The target was a bacterial ASCH domain-containing protein. Its site combined short strands, the loops around them and a few helical residues, and the binder was a 63-residue miniprotein of three helices. All structures and binding outcomes here were computed, and none was measured experimentally.

Target sequence: MPELQPLTTSRKPVNPDAPTLWHRRLARLVARKWGVQMEANRNLSEGLLDGRRVAIRCAKSKTPPITVSGPVLERVHVVWGVFLTQTDSAEIYAMSAKDFKRIASFYSPRTGHPLYSARLSRFSRRAELIGTLSEDDILSIEIP

Starting binder: MTDKEIVEAMVKAFGLLGSSLEVEEVAPIIVKEFGVSEERAERVAEAYLVELERRENEALKAQ

The predicted pose of the binder on its target:
């Protein structure tokens, strides 16, 4: 597994103070609550927890898949899938990157950049449920 | 191609598969596929992800 490399040159984040996408806001909340030390110079929703690299991916319901690119899967140990429920709470599932790659649907765009995608139904049968977020937690990240 | 045309091409190619990706994952695809600068690809990647979120929200409202 490749090591995370520090950025040797600053890469401008895409407007870090503008309204960010919902999945980024939720991933940051999850990271804060579970103690994941997020990478400051990346827009990848990934970080370190207990010496392991974690990618955090979010879905607005149980239907859409979560998707992780090949390069990210090669460098992280664990994928966390965060899925909204019908009661506007969320469930957090963890799976090793190796297991995620094995169970995910593989998509190779014309450019050869691989994508790995899994719906909650595939994810939750093999992943560990590591926690939940309340409706109040979800409301706290909404932008008016 | 304009930034908007690239966004539309990306939506057509990936549909909802891109909804949980990040700019750092999308931009390299755009650089390779369309031959644009990294800085432009990052702007287009952000626009693409914003468009996907808009479409997902529209679909949820229709329910």
């Amino acid at each position: 597994m490749p090591e995370l490399q520090p950025l040797t040159t600053s890469r401008k984040p895409v407007n870090p103070d503008a309204p960010t996408l919902w999945h980024r806001r939720l991933a940051r909340l999850v990271a804060r609550k579970w103690g994941v030390q997020m990478e400051a110079n990346r827009n990848l929703s990934e970080g370190l927890l207990d010496g392991r690299r974690v990618a955090i991916r979010c879905a607005k319901s149980k239907t859409p898949p979560i998707t992780v690119s090949g390069p990210v899967l090669e460098r992280v140990h664990v994928v966390w899938g965060v899925f909204l429920t019908q009661t506007d709470s969320a469930e957090i599932y963890a799976m090793s990157a190796k297991d995620f790659k094995r169970i995910a649907s593989f998509y190779s765009p014309r450019t050869g950049h691989p994508l790995y995608s899994a719906r909650l139904s595939r994810f939750s049968r093999r992943a560990e449920l590591i926690g939940t977020l309340s409706e109040d937690d979800i409301l706290s990240i909404e932008i008016p | 191609m304009t930034d908007k045309e690239i966004v539309e091409a990306m939506v057509k190619a990936f549909g909802l598969l891109g909804s949980s990706l990040e700019v750092e994952e999308v931009a390299p695809i755009i650089v390779k596929e369309f031959g644009v600068s990294e800085e432009r690809a990052e702007r287009v990647a952000e626009a693409y992800l914003v468009e996907l979120e808009r479409r997902e929200n529209e679909a949820l409202k229709a329910q």

Initially, the loop after the binder's first helix lay against target R57, T67 and V68. Its second helix faced target L44, S69 and H113, and its third ran past target L21 and K60.

The first candidate carried L49H and E56Q, which weakened predicted affinity. In the third helix, H49 kept the leucine's contact with target L21 and reached H23, while Q56 only grazed target K60, where the glutamate had rested. Binder E53 also left target L21. Losing a hydrophobic side chain, or an acid beside a lysine, could each have contributed.

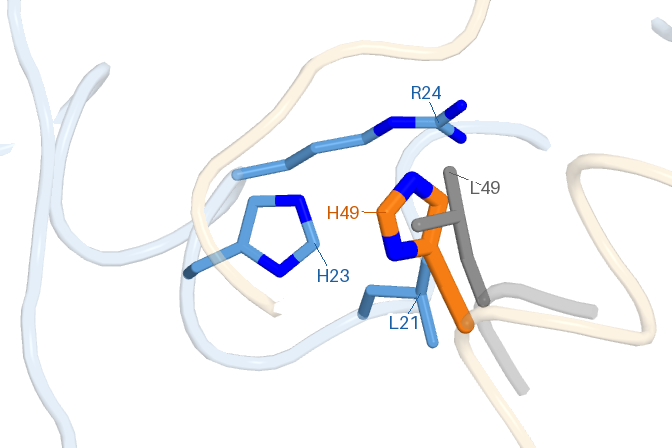
L49H with target L21, H23 and R24, showing the old side chain in gray, the new in orange and target residues in blue. Here and below, any dashes link polar atoms that lie close in one sampled model; the text goes by what most predictions agree on, which may be fewer bonds.

L17A, E38K, E46D and E53A together made the starting design bind far worse in the prediction. No reliable complex emerged. Binder L17 had lain against target Y107, E38 and E46 had formed salt bridges with target R11 and R24, and E53 had held target L21 and W22, so the damage had several possible sources.

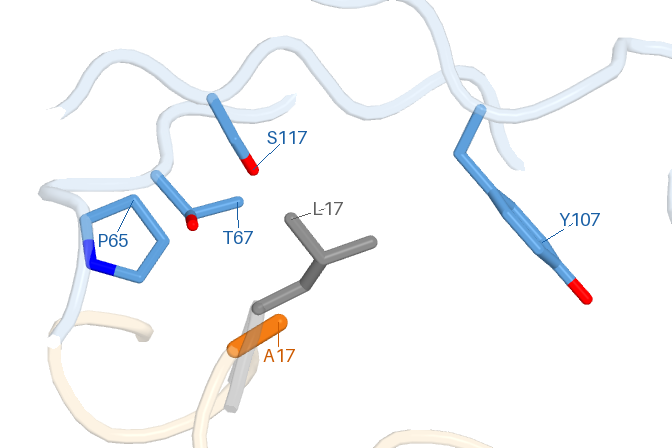
L17A with target P65, T67, Y107 and S117.

S20A, E24F, K32A and E33R gave a binder predicted to be neither tighter nor looser, and were not kept. A20 lost the serine's hydrogen bonds, and salt bridges to target R42 and R110 disappeared. F24 instead settled against target N43, V72 and R75, perhaps compensating, while A32 still held target T111.

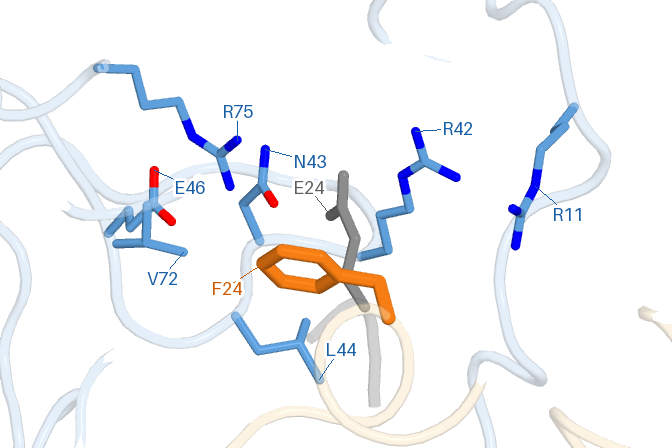
E24F with target R42, N43, L44, V72 and R75.

With F14Y, E22D, E24D and E53M, the target was expected to find a tighter partner, and this became the current lead. D22 exchanged a salt bridge with target R24 for one with R57. D24 gave up target R42 but hydrogen-bonded to N41 and N43. The shorter acids plausibly let the binder nestle closer to this polar loop, though neither was tested alone. Y14 stayed on target P109, and M53 lay against target W22 without the former hydrogen bond.

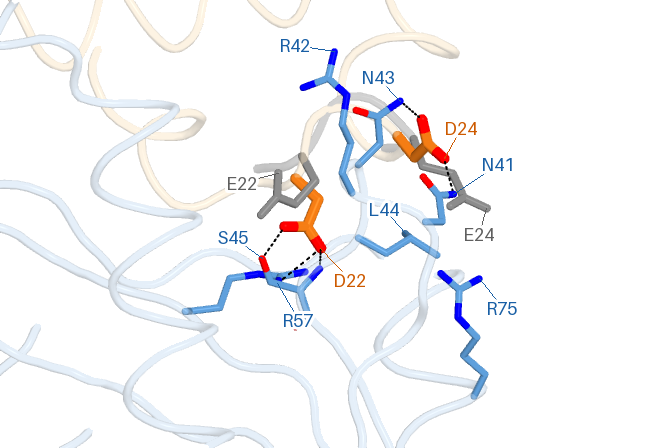
E22D and E24D with target N41, N43, L44, S45 and R57.

L17F, V23A, R54A and E56K sharply reduced predicted affinity, leaving no dependable pose. Binder V23 had touched target N43, E56 had hydrogen-bonded to target S61, and R54 had no steady partner. A ring at position 17 may have crowded target Y107, or the new lysine may have been repelled by target K60.

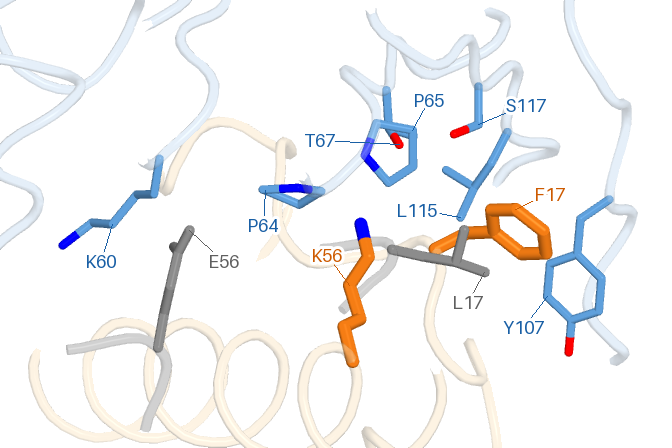
L17F and E56K with target K60, P64, T67 and Y107.

S19T, S20H, E25Y and E42S made the current lead bind much worse by computation, again without a credible complex. Binder S20 had hydrogen-bonded to target R57 and T67, E25 had engaged target R57 and S69, and E42 had bonded to target N43. Bulky rings at 20 and 25 probably suited this polar network poorly.

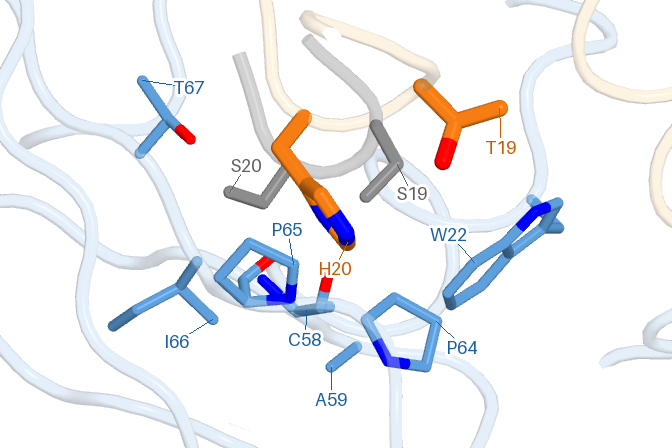
S20H and S19T with target P64, P65, I66 and T67.

L17A with K61T gave a predicted looser binder. A17 retained both the backbone hydrogen bond to target T67 and the contact with Y107, and binder position 61 had no lasting contact either way. The contacts thus left the loss unexplained, although alanine offers less surface to bury.

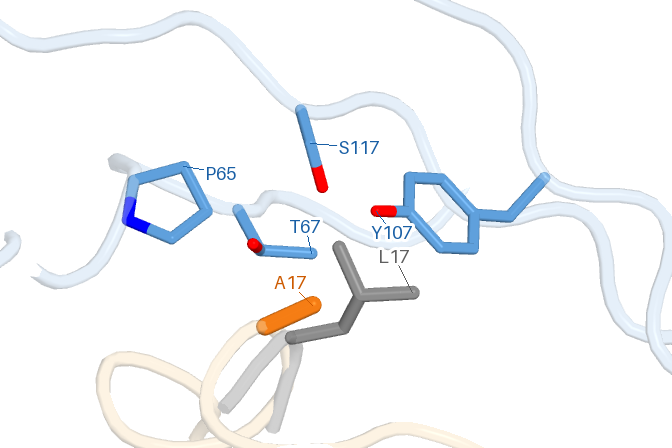
L17A beside target T67, Y107 and S117.

With S20T and L21I in the binder's loop, the target was expected to find a far looser partner. The complex could not be placed reliably. The serine had met target R57 and T67, and the leucine target T67, V68 and L115. Both replacements branch next to the backbone, which may have hindered a close fit against the strand.

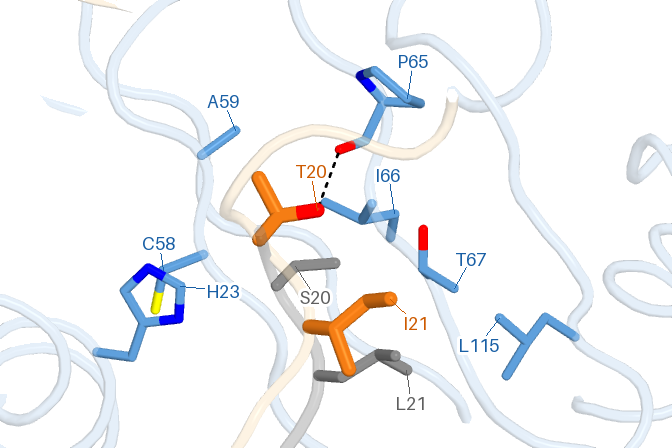
S20T and L21I with target P65, I66, T67 and L115.

E42D and L49Y greatly weakened predicted affinity. D42 swapped a hydrogen bond to target N43 for a salt bridge with R11. Y49 reached target L21 and H23, where the leucine had no steady contact in the current lead. As with histidine earlier, a ring at 49 added contact in a poorer design, perhaps by shifting the third helix.

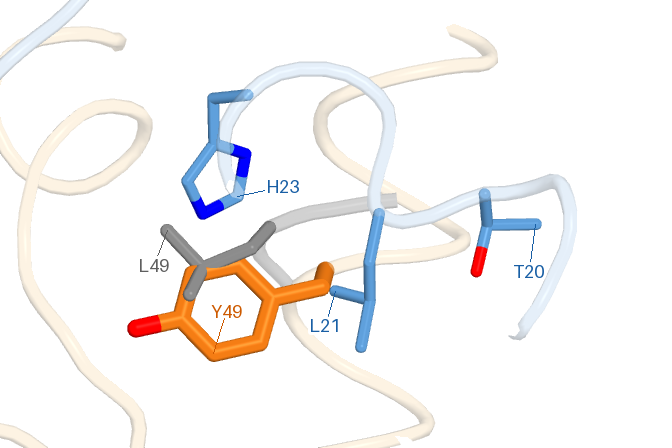
L49Y with target T20, L21 and H23.

R54K and N57K made the binder bind worse in the model. Position 54 stayed out of steady contact, while K57 lost the asparagine's hydrogen bond to target K60. Setting one lysine near another seemed the likelier cause.

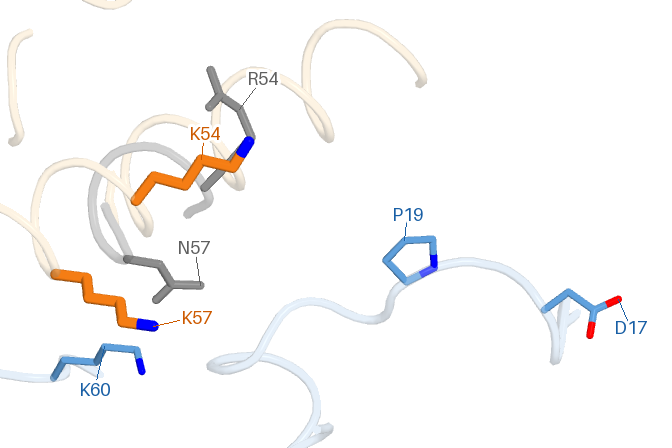
N57K and R54K with target D17, P19 and K60.

L16W and M53E yielded a predicted tighter binder, which became the current lead. The restored glutamate touched target L21 as well as W22 and regained its hydrogen bond to the W22 backbone, something methionine's side chain cannot offer. W16 merely brushed target P65, whereas the leucine had lain on P64. The contacts pointed toward E53, without isolating it.

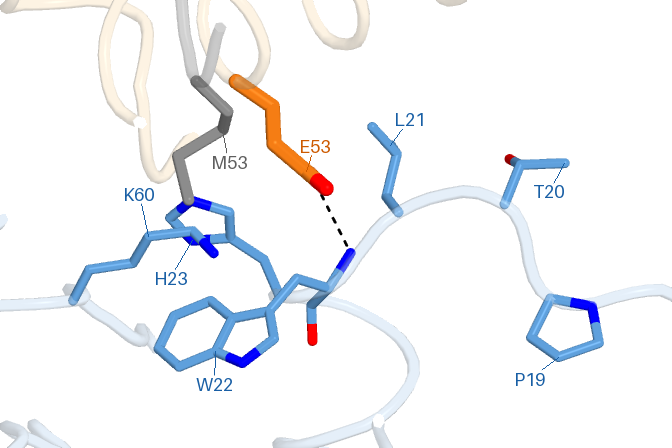
M53E with target L21, W22, H23 and K60.

With P28L and I29D in the second helix, the target was expected to find a looser partner. L28 kept the proline's contact with target H113. D29 replaced isoleucine's packing on that histidine with hydrogen bonds and touched target G112. Those bonds may not have repaid the cost of stripping water from a charged group.

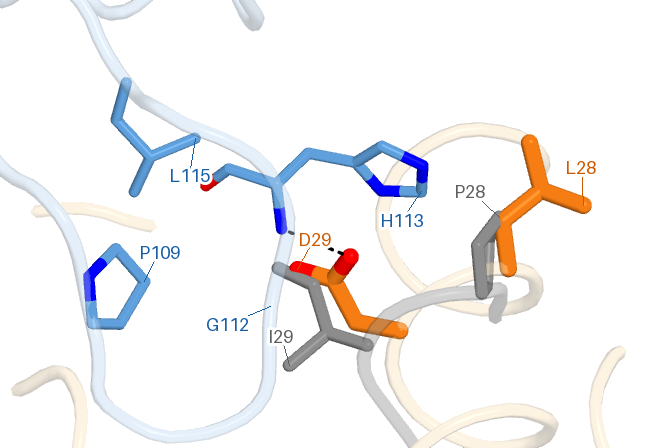
I29D and P28L with target G112, H113 and L115.

L17T and E33K lowered predicted affinity. T17 preserved the backbone bond to target T67 but no longer reached Y107, and K33 largely withdrew from target T111. Since arginine at 33 had appeared in an unchanged candidate, losing leucine was the more suspect change.

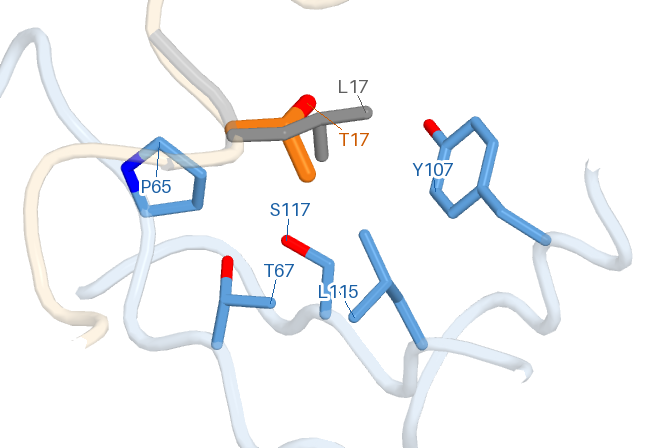
L17T with target T67, Y107 and L115.

A13Q and S19F made the current lead bind worse, as modelled. Position 13, in the first helix, moved from grazing target Y107 to grazing R110. F19 lost the serine's backbone hydrogen bond to target H23, and its ring found little packing in return.

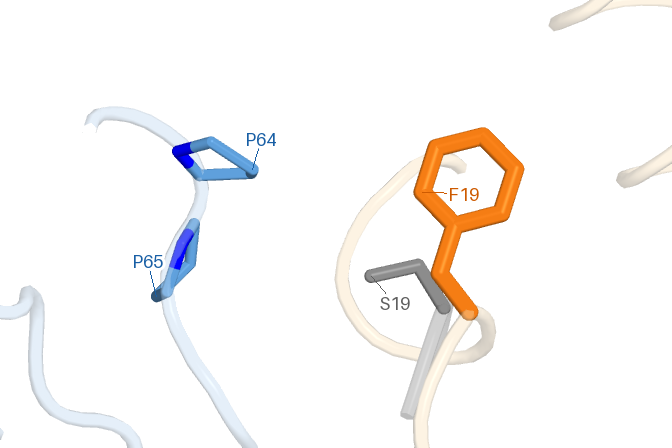
S19F with target P64 and P65.

A13L and S19V left the binder about as tight as before in the prediction, and were not adopted. L13 found no steady partner. V19 also lost the bond to target H23 but packed against it, and binder E33 recovered its salt bridge with target R110, possibly balancing the loss.

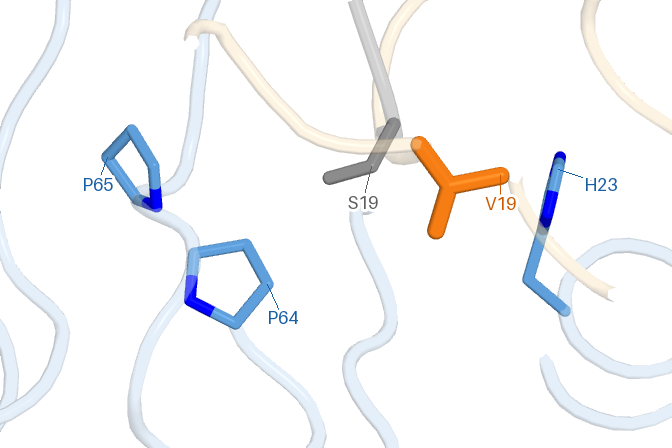
S19V with target H23, P64 and P65.

With G18L and K32R, the target was expected to find a tighter partner, and the pair entered the current lead. R32 hydrogen-bonded to the backbone of target T111, where the lysine had only packed on T111 and H113. L18 lightly touched target L115, while binder Y14 and L21 lost contact with it. Arginine's reach and hydrogen-bond donors may have helped, as might a stiffer loop without glycine.

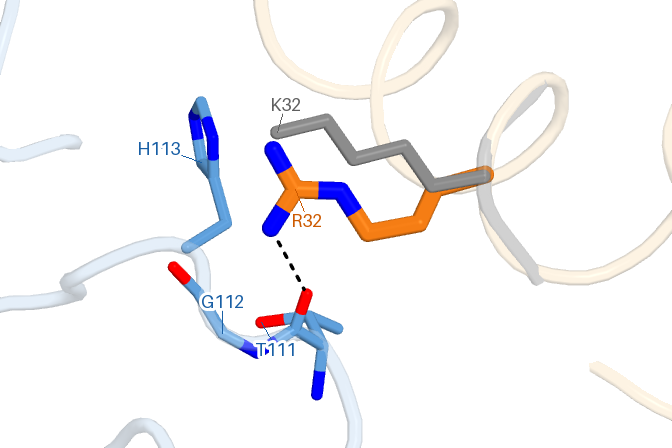
K32R with target T111, G112 and H113.

E25P, E42M, N57K and L60M severely weakened predicted affinity. P25 lost the salt bridge to target R57 and the hydrogen bonds to S69, while neighboring binder D22 and D24 lost their bonds to target R57 and N41. M42 and K57 gave up hydrogen bonds to target N43 and K60, and M60 kept only K60. Removing the central acid probably unsettled the surrounding network.

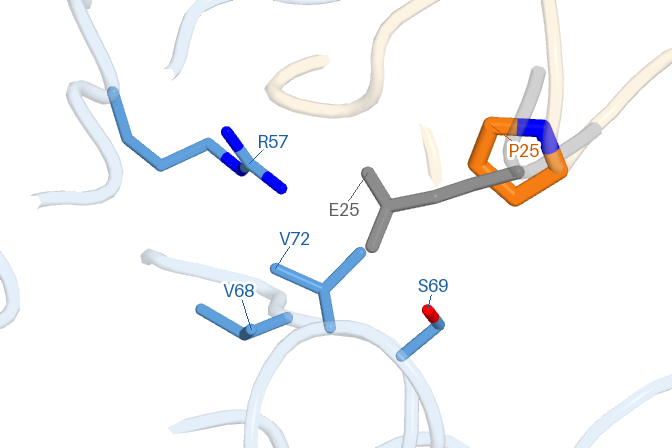
E25P with target R57, V68, S69 and V72.

The best design overall was the G18L and K32R candidate, which also carried F14Y, L16W, E22D and E24D. It was predicted to bind far better than the start, through a confidently modelled interface in which W16 now rested on target T63 and P64.

Final binder: MTDKEIVEAMVKAYGWLLSSLDVDEVAPIIVREFGVSEERAERVAEAYLVELERRENEALKAQ

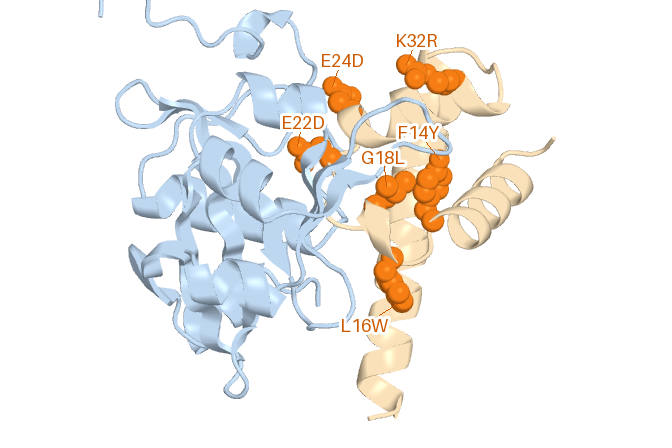
The final complex, with the target pale blue, the binder pale orange and side chains that differ from the start as orange spheres.

The predictions favored a binder whose loop fitted closely along the target strand, with leucine at 17 against Y107, a small residue at 20 beside R57 and T67, and leucine at 21 on T67 and V68. They favored an acidic cluster just after it: short aspartates at 22 and 24 for target N41, N43, S45 and R57, and glutamate at 25 for R57 and S69. Binder P28 and I29 supplied nonpolar cover for target H113, with R32 reaching T111. Along the third helix, the preferred set was E42 for target N43, E46 for R24 and R42, L49 for L21, E53 for W22, and E56 and N57 near S61 and K60.

Because mutations always came in groups, the warnings remained inferences. The predictions disfavored replacing binder L17 or E25, putting bulk or branching at 20, rings at 49 or an acid at 29, and placing lysines near target K60.